# Mutating a nanobody against a PsiF family protein

Target, a PsiF family protein from Pseudomonadota (possibly one domain of it): MLAMLASAPSNAATPQQEKMKTCNADATAQSLTGDMRKAFMRKCLKAKPATQQDKMKTCNADASAQTLKGDERKAYMSDCLKKK

Starting nanobody (VHH, 125 residues): QVQLVESGGGSVQAGGSLRLSCAASGTTGLIKGYGWFRQAPGKEREGVAALIGEDGDAYYADSVKGRFTVSLDNAKNTVYLQMNSLKPEDTALYYCAAVLRVPSSSGGPVLRLYWGQGTQVTVSA

Structure prediction before any mutation:
């Protein structure tokens, strides 16, 4: 008697799907349409991924610009570093 | 909080030039890009020119390429739109916008646009 284990379907987005979602969200957030959106998307989809060091630098600069300290800064940095 | 103040609008004859300025104040360290948008009566607001991304790349609508130039003075937190060879169809209320990277409740920070009040540009035939 063979027991078959049903595999759960994968709902995880691929790296390319994640980049497409991020680029589209950024274009929409900047109100880009038409030719400007097409040009932005072309460059966005070709951009090299940010390194963890790049994210750390950006997140730290943003936290400092908001004068965040202590627990508030720690919470901000945790959320900021999650951005794909 | 960011405040954006546009200036430099006015009336000009076709073929003329205008230079718009947009001075940013407030938490300007969070600004990740600037854009110029315009809205003519009865039309949707449309993007005209933008400086976006860490490299500060310039983007233009096809209708203004070669005529308009966007630039930034980082020391003054002021973005400019040089408008040459103006046409009557460039008549619109022009808005400056800044893109900020702001916190979200989950999933990390997101981009948000902040808008100026606009400056009128009128181009006579």
């Amino acid at each position: 008697m063979l027991a078959m284990l049903a595999s759960a379907p994968s709902n995880a987005a691929t790296p390319q799907q994640e980049k497409m979602k991020t680029c589209n969200a950024d274009a929409t957030a900047q109100s880009l349409t038409g030719d400007m959106r097409k040009a932005f998307m072309r460059k966005c989809l070709k951009a090299k991924p940010a390194t963890q060091q790049d994210k750390m630098k950006t997140c730290n600069a943003d936290a400092s610009a908001q004068t965040l300290k202590g627990d508030e800064r720690k919470a901000y940095m945790s959320d900021c570093l999650k951005k794909k | 909080q960011v405040q954006l103040v546009e200036s430099g609008g006015g009336s000009v004859q076709a073929g003329g030039s205008l230079r718009l300025s947009c001075a940013a104040s407030g938490t300007t360290g969070l600004i990740k890009g600037y854009g110029w948008f315009r809205q003519a009566p009865g039309k949707e607001r449309e993007g005209v020119a933008a400086l976006i991304g860490e490299d500060g790349d310039a983007y233009y609508a096809d209708s203004v390429k070669g005529r308009f130039t966007v630039s930034l003075d980082n020391a003054k937190n002021t973005v400019y739109l040089q408008m040459n060879s103006l046409k009557p169809e460039d008549t619109a209320l022009y808005y400056c916008a800044a893109v900020l990277r702001v916190p979200s409740s989950s999933g990390g920070p997101v981009l948000r646009l902040y808008w100026g009040q606009g400056t009128q540009v009128t181009v006579s035939a």

The site was mostly helical, with one stretch running from target Asp26 to Lys43 and another from Thr58 to Lys83. It mixed acidic and polar side chains with hydrophobic ones such as Met36, Phe40 and Tyr76.

Numbering is sequential along each chain rather than by an antibody scheme. All mutations were in the binder, and each mutant was made from and compared with the template, the best design up to that point. Structures and outcomes alike came from computation, and no affinity was measured.

## 1. Tyr59Phe + Val99Ile

Tyr59 in CDR2 lay against target Ala39, Phe40 and Lys43, and Val99 in CDR3 against target Gln30. The mutant was a comparable predicted binder, so the template stayed. Phe59 kept target Ala39 and Phe40 but lost Lys43, while Ile99 still met Gln30. Both conservative changes appeared tolerated.

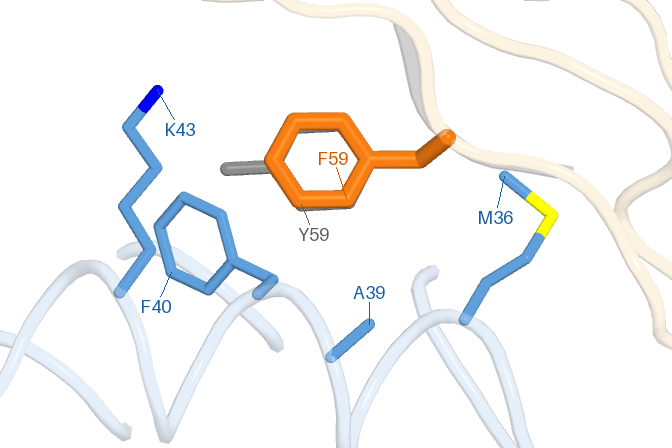
Tyr59Phe beside target Met36, Ala39, Phe40 and Lys43, with the old side chain gray, the new one orange and target residues blue. The close-ups each come from a single predicted structure, whose polar contacts are dashed; some don't hold up in repeat predictions, and the text doesn't count them.

## 2. Leu30His + Tyr59Glu + Pro109Ala

Leu30 in CDR1 contacted target Asp62, Ala65 and Gln66, Tyr59 covered the target's Phe40 patch, and Pro109 in CDR3 met target Cys80 and Lys83. The result was a poorer predicted binder. It could not be placed reliably, perhaps because polar groups had replaced two packing side chains.

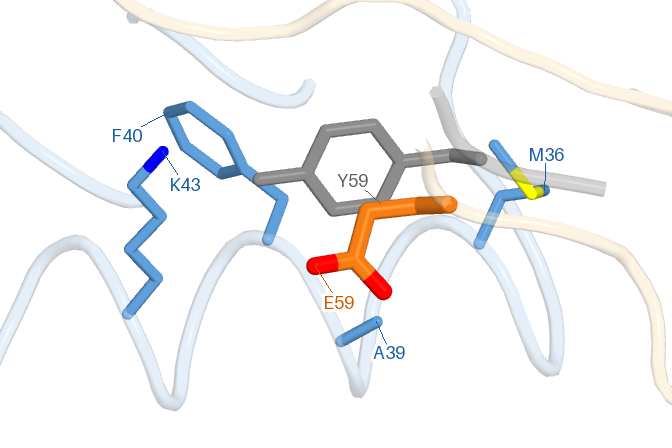
Tyr59Glu with target Met36, Ala39, Phe40 and Lys43.

## 3. Tyr59Ala + Leu111Ala + Leu113Tyr

Tyr59 rested on target Ala39, Phe40 and Lys43. In CDR3, both leucines touched target Gln30, and Leu111 also reached Asp26. This was a far poorer predicted binder, with no dependable pose. The alanines probably removed useful surface, and tyrosine may have crowded the target helix.

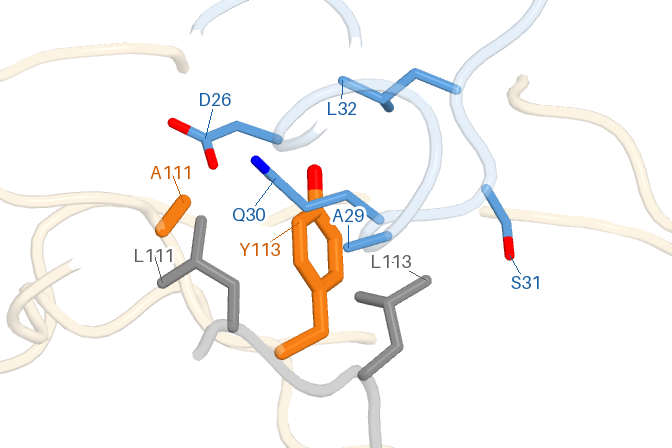
Leu113Tyr and Leu111Ala near target Asp26, Ala29 and Gln30.

## 4. Gly29Tyr + Ala50Gly

Gly29 in CDR1 grazed target Asp62 and Ala65, and Ala50 in CDR2 just reached target Met36. Together the mutations gave a poorer predicted binder. Its placement was uncertain, so contacts offered no explanation.

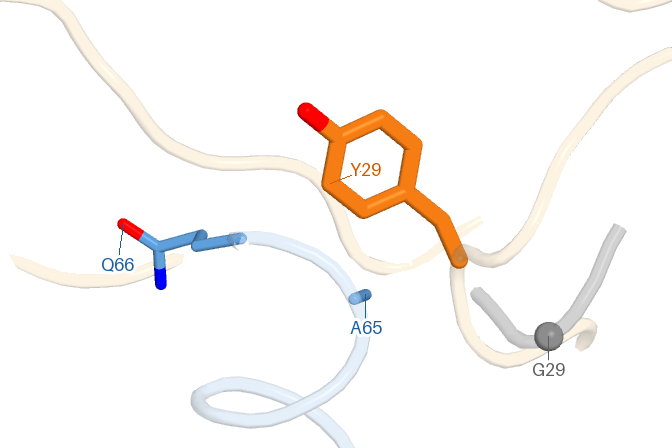
Gly29Tyr beside target Ala65 and Gln66.

## 5. Lys32Arg + Ala50Gly + Arg101Gln

Lys32 in CDR1 and Arg101 in CDR3 both formed salt bridges with target Asp62, while Ala50 skimmed target Met36. A poorer predicted binder resulted, without a clear binding mode. Less positive charge beside the target aspartate was one plausible cause.

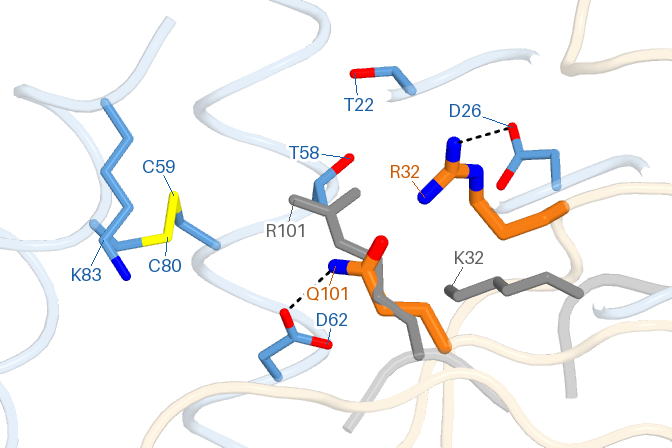
Arg101Gln and Lys32Arg around target Thr58, Asp62 and Cys80.

## 6. Ile52Phe + Asp57Ser + Arg101Asn + Ser104Tyr

Ile52 in CDR2 sat among target Gln30, Leu32 and Phe40. Asp57 and Arg101 paired with target Lys43 and Asp62, respectively, and Ser104 brushed target Asp79. The mutant was a much poorer predicted binder and had no trustworthy pose. Removing two charge pairs while adding two bulky rings may have spoiled both electrostatics and fit.

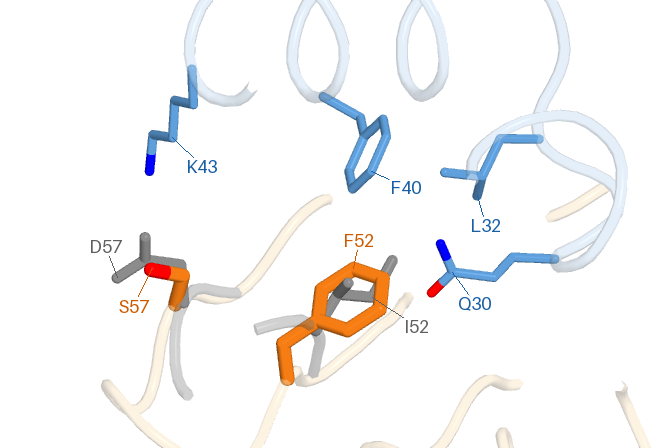
Ile52Phe and Asp57Ser, overlaid on the earlier design's pose, with target Gln30, Leu32, Phe40 and Lys43.

## 7. Gly29Asn + Pro103Arg

Gly29 lightly touched target Asp62 and Ala65, and Pro103 in CDR3 leaned on target Tyr76. This pair produced a better predicted binder and became the template. Asn29 remained marginal, but Arg103 spanned target Leu68, Glu72 and Tyr76 and made a backbone hydrogen bond to Gln66. Binder Pro109 also gained target Asp79. The longer reach at 103 seemed the likelier cause, though it was not tested alone.

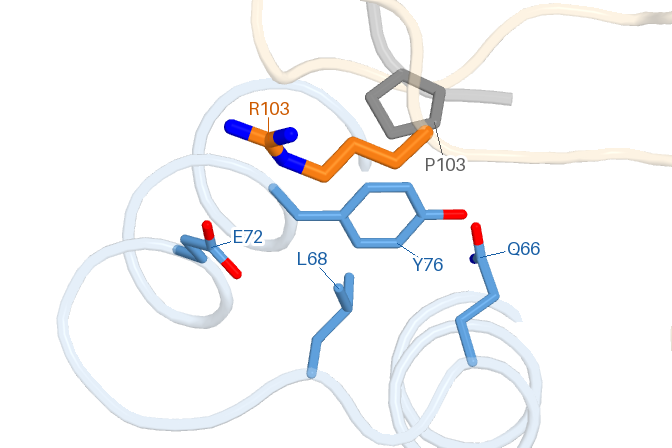
Pro103Arg with target Gln66, Leu68, Glu72 and Tyr76.

## 8. Asn29Gly + Arg101Ser + Arg103Pro + Leu113Ala

In this template, Asn29 and Arg101 made only glancing contacts around target Asp62. Arg103 held the target's Glu72 patch, and Leu113 met target Gln30. The mutant was a poorer predicted binder. Pro103 packed only against target Gln66, Ala113 scarcely reached target Ala29, and Gly29 and Ser101 stayed peripheral. Binder Leu30, Pro109 and Leu111 also lost interactions, suggesting that the shorter side chains loosened the wider interface.

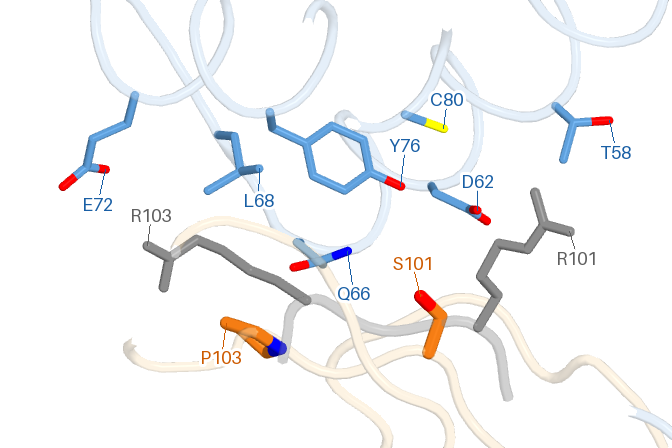
Arg103Pro and Arg101Ser near target Asp62, Gln66, Glu72 and Tyr76.

## 9. Asp57Ser + Arg101Gly

Asp57 now only grazed target Lys43, and Arg101 lay loosely among target Thr58, Asp62, Gln66, Tyr76 and Cys80. Replacing them gave a far poorer predicted binder that could not be positioned with confidence. Such light contacts did not explain the size of the loss; glycine may have made CDR3 too flexible.

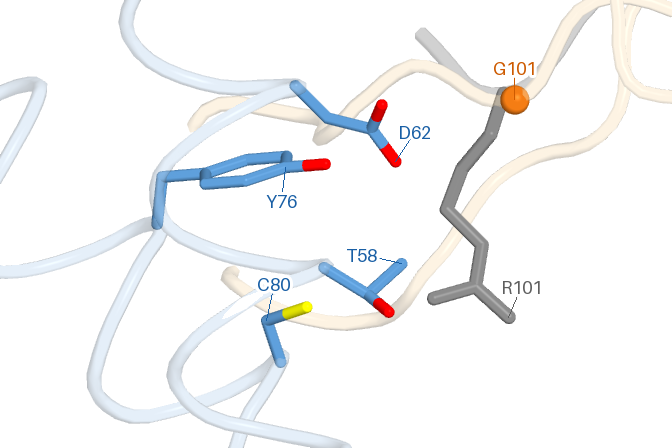
Arg101Gly, overlaid on the earlier design's pose, with target Thr58, Asp62, Tyr76 and Cys80.

## 10. Leu30Ile + Glu54Ser + Arg101Glu

Leu30 lay across target Asp62, Ala65 and Gln66. Glu54 brushed target Thr58, as did Arg101, which also neared target Asp62. This was a much poorer predicted binder, and its pose was unresolved. A carboxylate at 101 could have repelled the target aspartate.

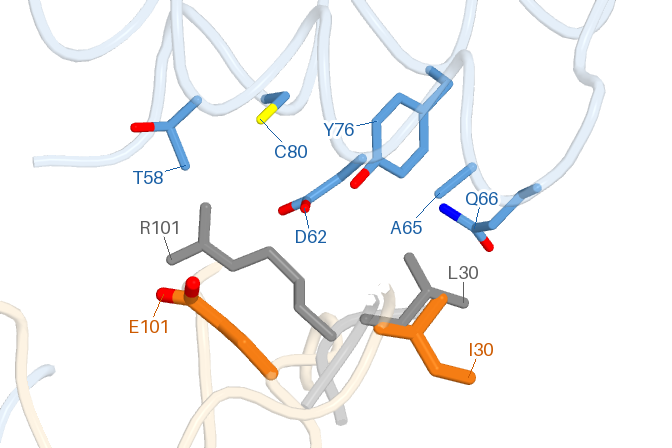
Arg101Glu and Leu30Ile, overlaid on the earlier design's pose, near target Asp62, Ala65 and Gln66.

## 11. Asp57Trp + Val99Thr + Leu113Met

Asp57 had slight contact with target Lys43, while Val99 and Leu113 both met target Gln30. The mutant proved a better predicted binder, and all three mutations were carried forward. Trp57 rested against target Lys43, Thr99 kept Gln30, and Met113 covered Ala29 as well as Gln30. An indole can lie along a lysine's hydrocarbon stem, and flexible methionine can follow a helix surface, so added packing was a likely reason.

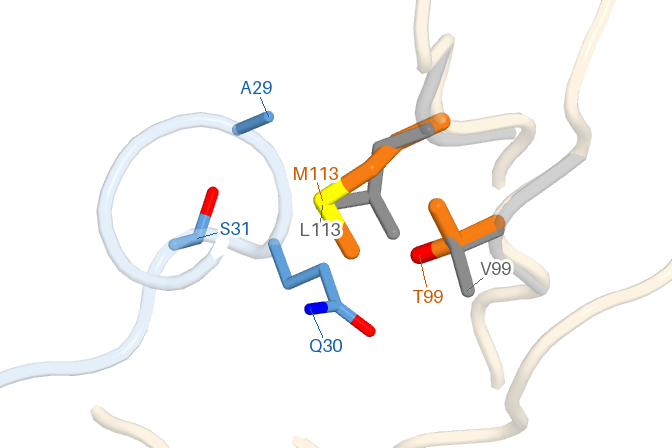
Leu113Met and Val99Thr beside target Ala29, Gln30 and Ser31.

## 12. Tyr34Met + Ala50Met + Gly56Ala + Arg103Lys

Tyr34 and Gly56 had no consistent target contact. Ala50 skimmed target Met36, and Arg103 engaged target Gln66, Leu68, Glu72 and Tyr76. A better predicted binder emerged and became the template. Met50 packed against target Met36, Lys103 kept the arginine's contacts and added a salt bridge to target Glu72, and binder Leu111 gained target Gln30. Met34 and Ala56 still made no steady contact, so the new hydrophobic and charge pairings were the likelier contributors.

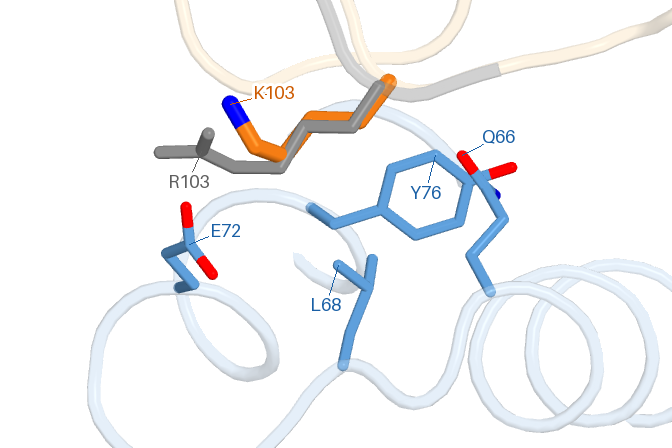
Arg103Lys with target Gln66, Leu68, Glu72 and Tyr76.

## 13. Glu54Ile + Asp55Gly + Pro109Ser

Glu54 hardly touched target Thr58, Asp55 formed a salt bridge with target Lys43, and Pro109 nestled among target Tyr76, Asp79, Cys80 and Lys83. The mutant was a far poorer predicted binder, with no reliable placement. Losing both the charge pair and the rigid proline ring may have weakened two separate anchors.

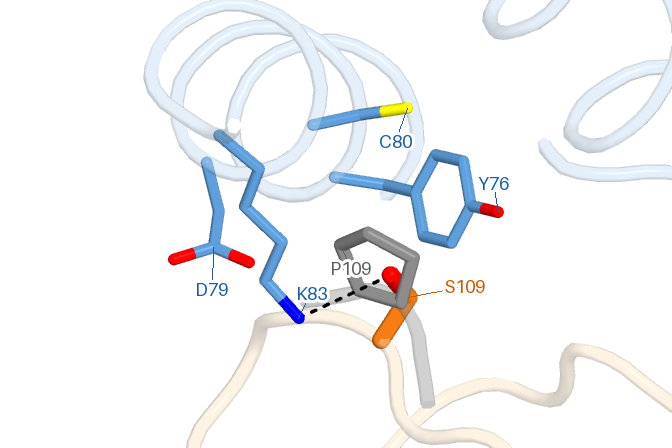
Pro109Ser among target Tyr76, Asp79, Cys80 and Lys83.

## 14. Thr99Val + Lys103Pro

Thr99 contacted target Gln30, and Lys103 bridged to target Glu72 beside Leu68 and Tyr76. Restoring the starting residues made a much poorer predicted binder. Val99 kept its contact, whereas Pro103 merely packed against target Gln66. Binder Asn29 gained target Ala65, but Leu30 lost target Asp62 and Met113 lost target Ala29. The contacts pointed to 103, where proline lacks reach, charge and a backbone NH.

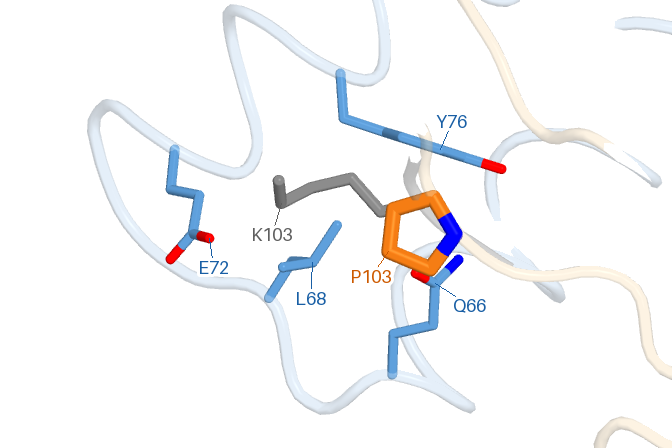
Lys103Pro with target Gln66, Leu68, Glu72 and Tyr76.

## 15. Ile52Arg + Arg101Ile + Pro109Asp + Met113Asp

Ile52 touched target Gln30 and Phe40, Arg101 grazed the target around Asp62, Pro109 lay by target Tyr76 and Asp79, and Met113 covered target Ala29 and Gln30. The outcome was a far poorer predicted binder with an uncertain pose. Charges at three nonpolar packing positions were probably costly to bury.

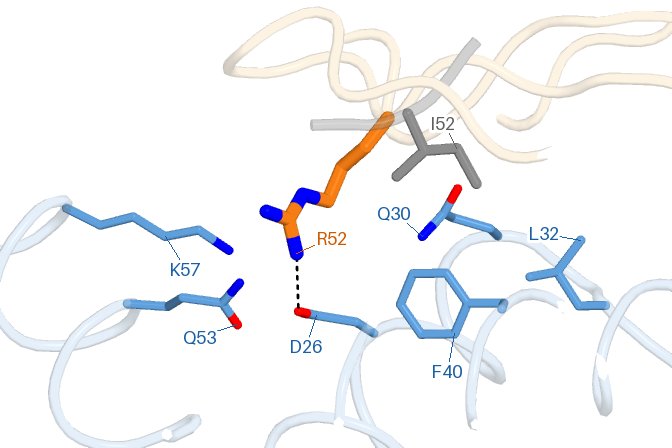
Ile52Arg near target Asp26, Gln30, Leu32 and Phe40.

## 16. Asp55Ile + Leu111Ile

Asp55 paired with target Lys43, and Leu111 spanned target Asp26, Ala29 and Gln30. This mutant was a poorer predicted binder. Ile55 traded the salt bridge for packing against target Phe40 and Lys43, and Ile111 lost target Asp26. Neighboring binder residues gained contacts with target Met36 and Lys43 but gave up others with Gln30, Ser31 and Phe40. The rearrangement apparently did not repay those losses.

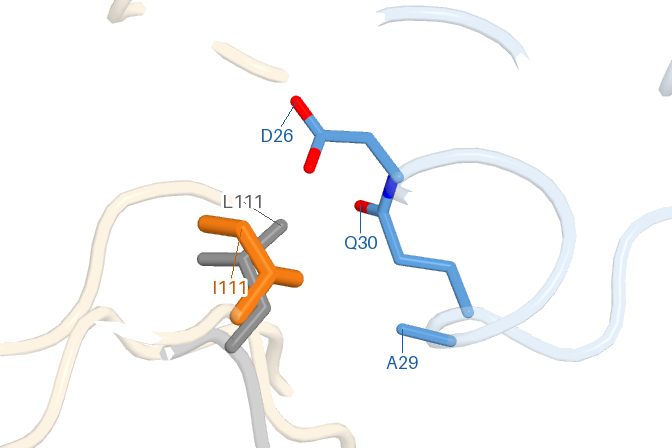
Leu111Ile beside target Asp26, Ala29 and Gln30.

## 17. Trp57Asp + Pro109Ala

Trp57 leaned on target Lys43, and Pro109 on target Tyr76, Asp79, Cys80 and Lys83. The pair yielded a poorer predicted binder. Asp57 formed a salt bridge with target Lys43 while binder Asp55 lost its own, suggesting that the acids competed for one partner. Ala109 kept target Tyr76 and Cys80 but exchanged packing for backbone hydrogen bonds at Asp79 and Lys83.

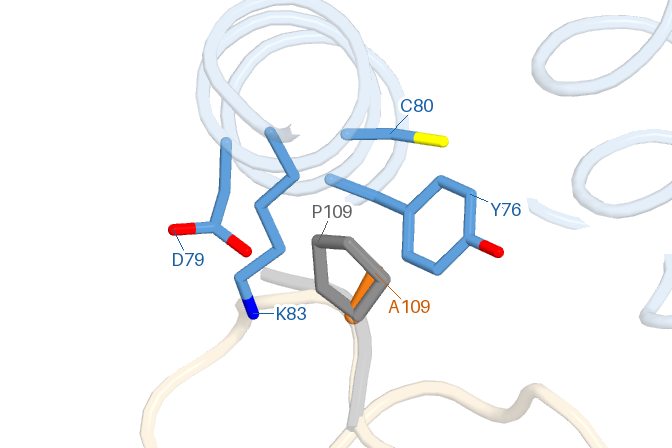
Pro109Ala among target Tyr76, Asp79, Cys80 and Lys83.

## 18. Met50Ala + Trp57Asp + Lys103Arg

Met50 met target Met36, Trp57 covered target Lys43, and Lys103 paired with target Glu72. The mutant was a poorer predicted binder. Ala50 scarcely reached target Met36, and Arg103 kept its packing without the salt bridge. Asp57 still touched target Lys43, but binder Asp55 lost its bridge there. Any of these losses could have contributed.

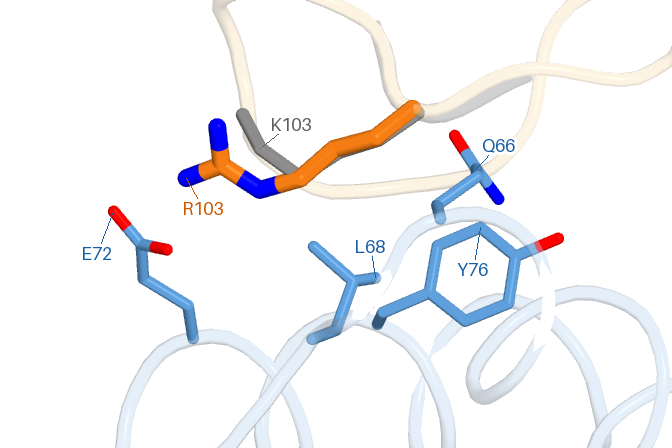
Lys103Arg with target Gln66, Leu68, Glu72 and Tyr76.

## The resulting design and the target's preferences

Mutant 12 was the best overall, a far better predicted binder than the start, with a confidently modelled interface. It carried Gly29Asn + Tyr34Met + Ala50Met + Gly56Ala + Asp57Trp + Val99Thr + Pro103Lys + Leu113Met.

Final sequence: QVQLVESGGGSVQAGGSLRLSCAASGTTNLIKGMGWFRQAPGKEREGVAMLIGEDAWAYYADSVKGRFTVSLDNAKNTVYLQMNSLKPEDTALYYCAATLRVKSSSGGPVLRMYWGQGTQVTVSA

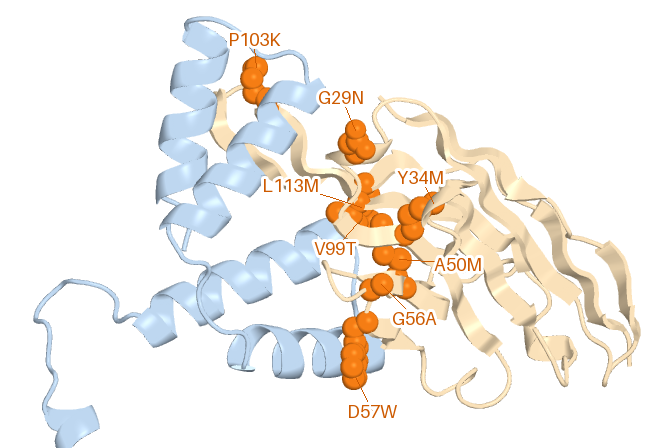
The whole final complex, with the target pale blue, the binder pale orange and side chains that differ from the start as orange spheres.

Because mutations always came in groups, preferences at single positions remained inferences. Along the target's Asp62 to Lys83 stretch, the predictions favored a long, positive side chain at binder 103, especially lysine, which crossed target Leu68 and Tyr76 and paired with Glu72. They also favored keeping binder Leu30, Lys32 and Arg101 near target Asp62, and binder Pro109 against target Tyr76 and Cys80.

Along the other stretch, they favored broad, mostly nonpolar packing: binder Met50 on target Met36, Ile52 and an aromatic residue at 59 on target Phe40, and Leu111 and Met113 on target Ala29 and Gln30. Binder position 99 appeared to accept several β-branched residues. Target Lys43 was best served by one acid at binder 55 and tryptophan at 57.

The predictions argued against proline at binder 103, a second acid competing for target Lys43, replacing binder Arg101 despite its light contacts, and shrinking or charging the nonpolar packing residues.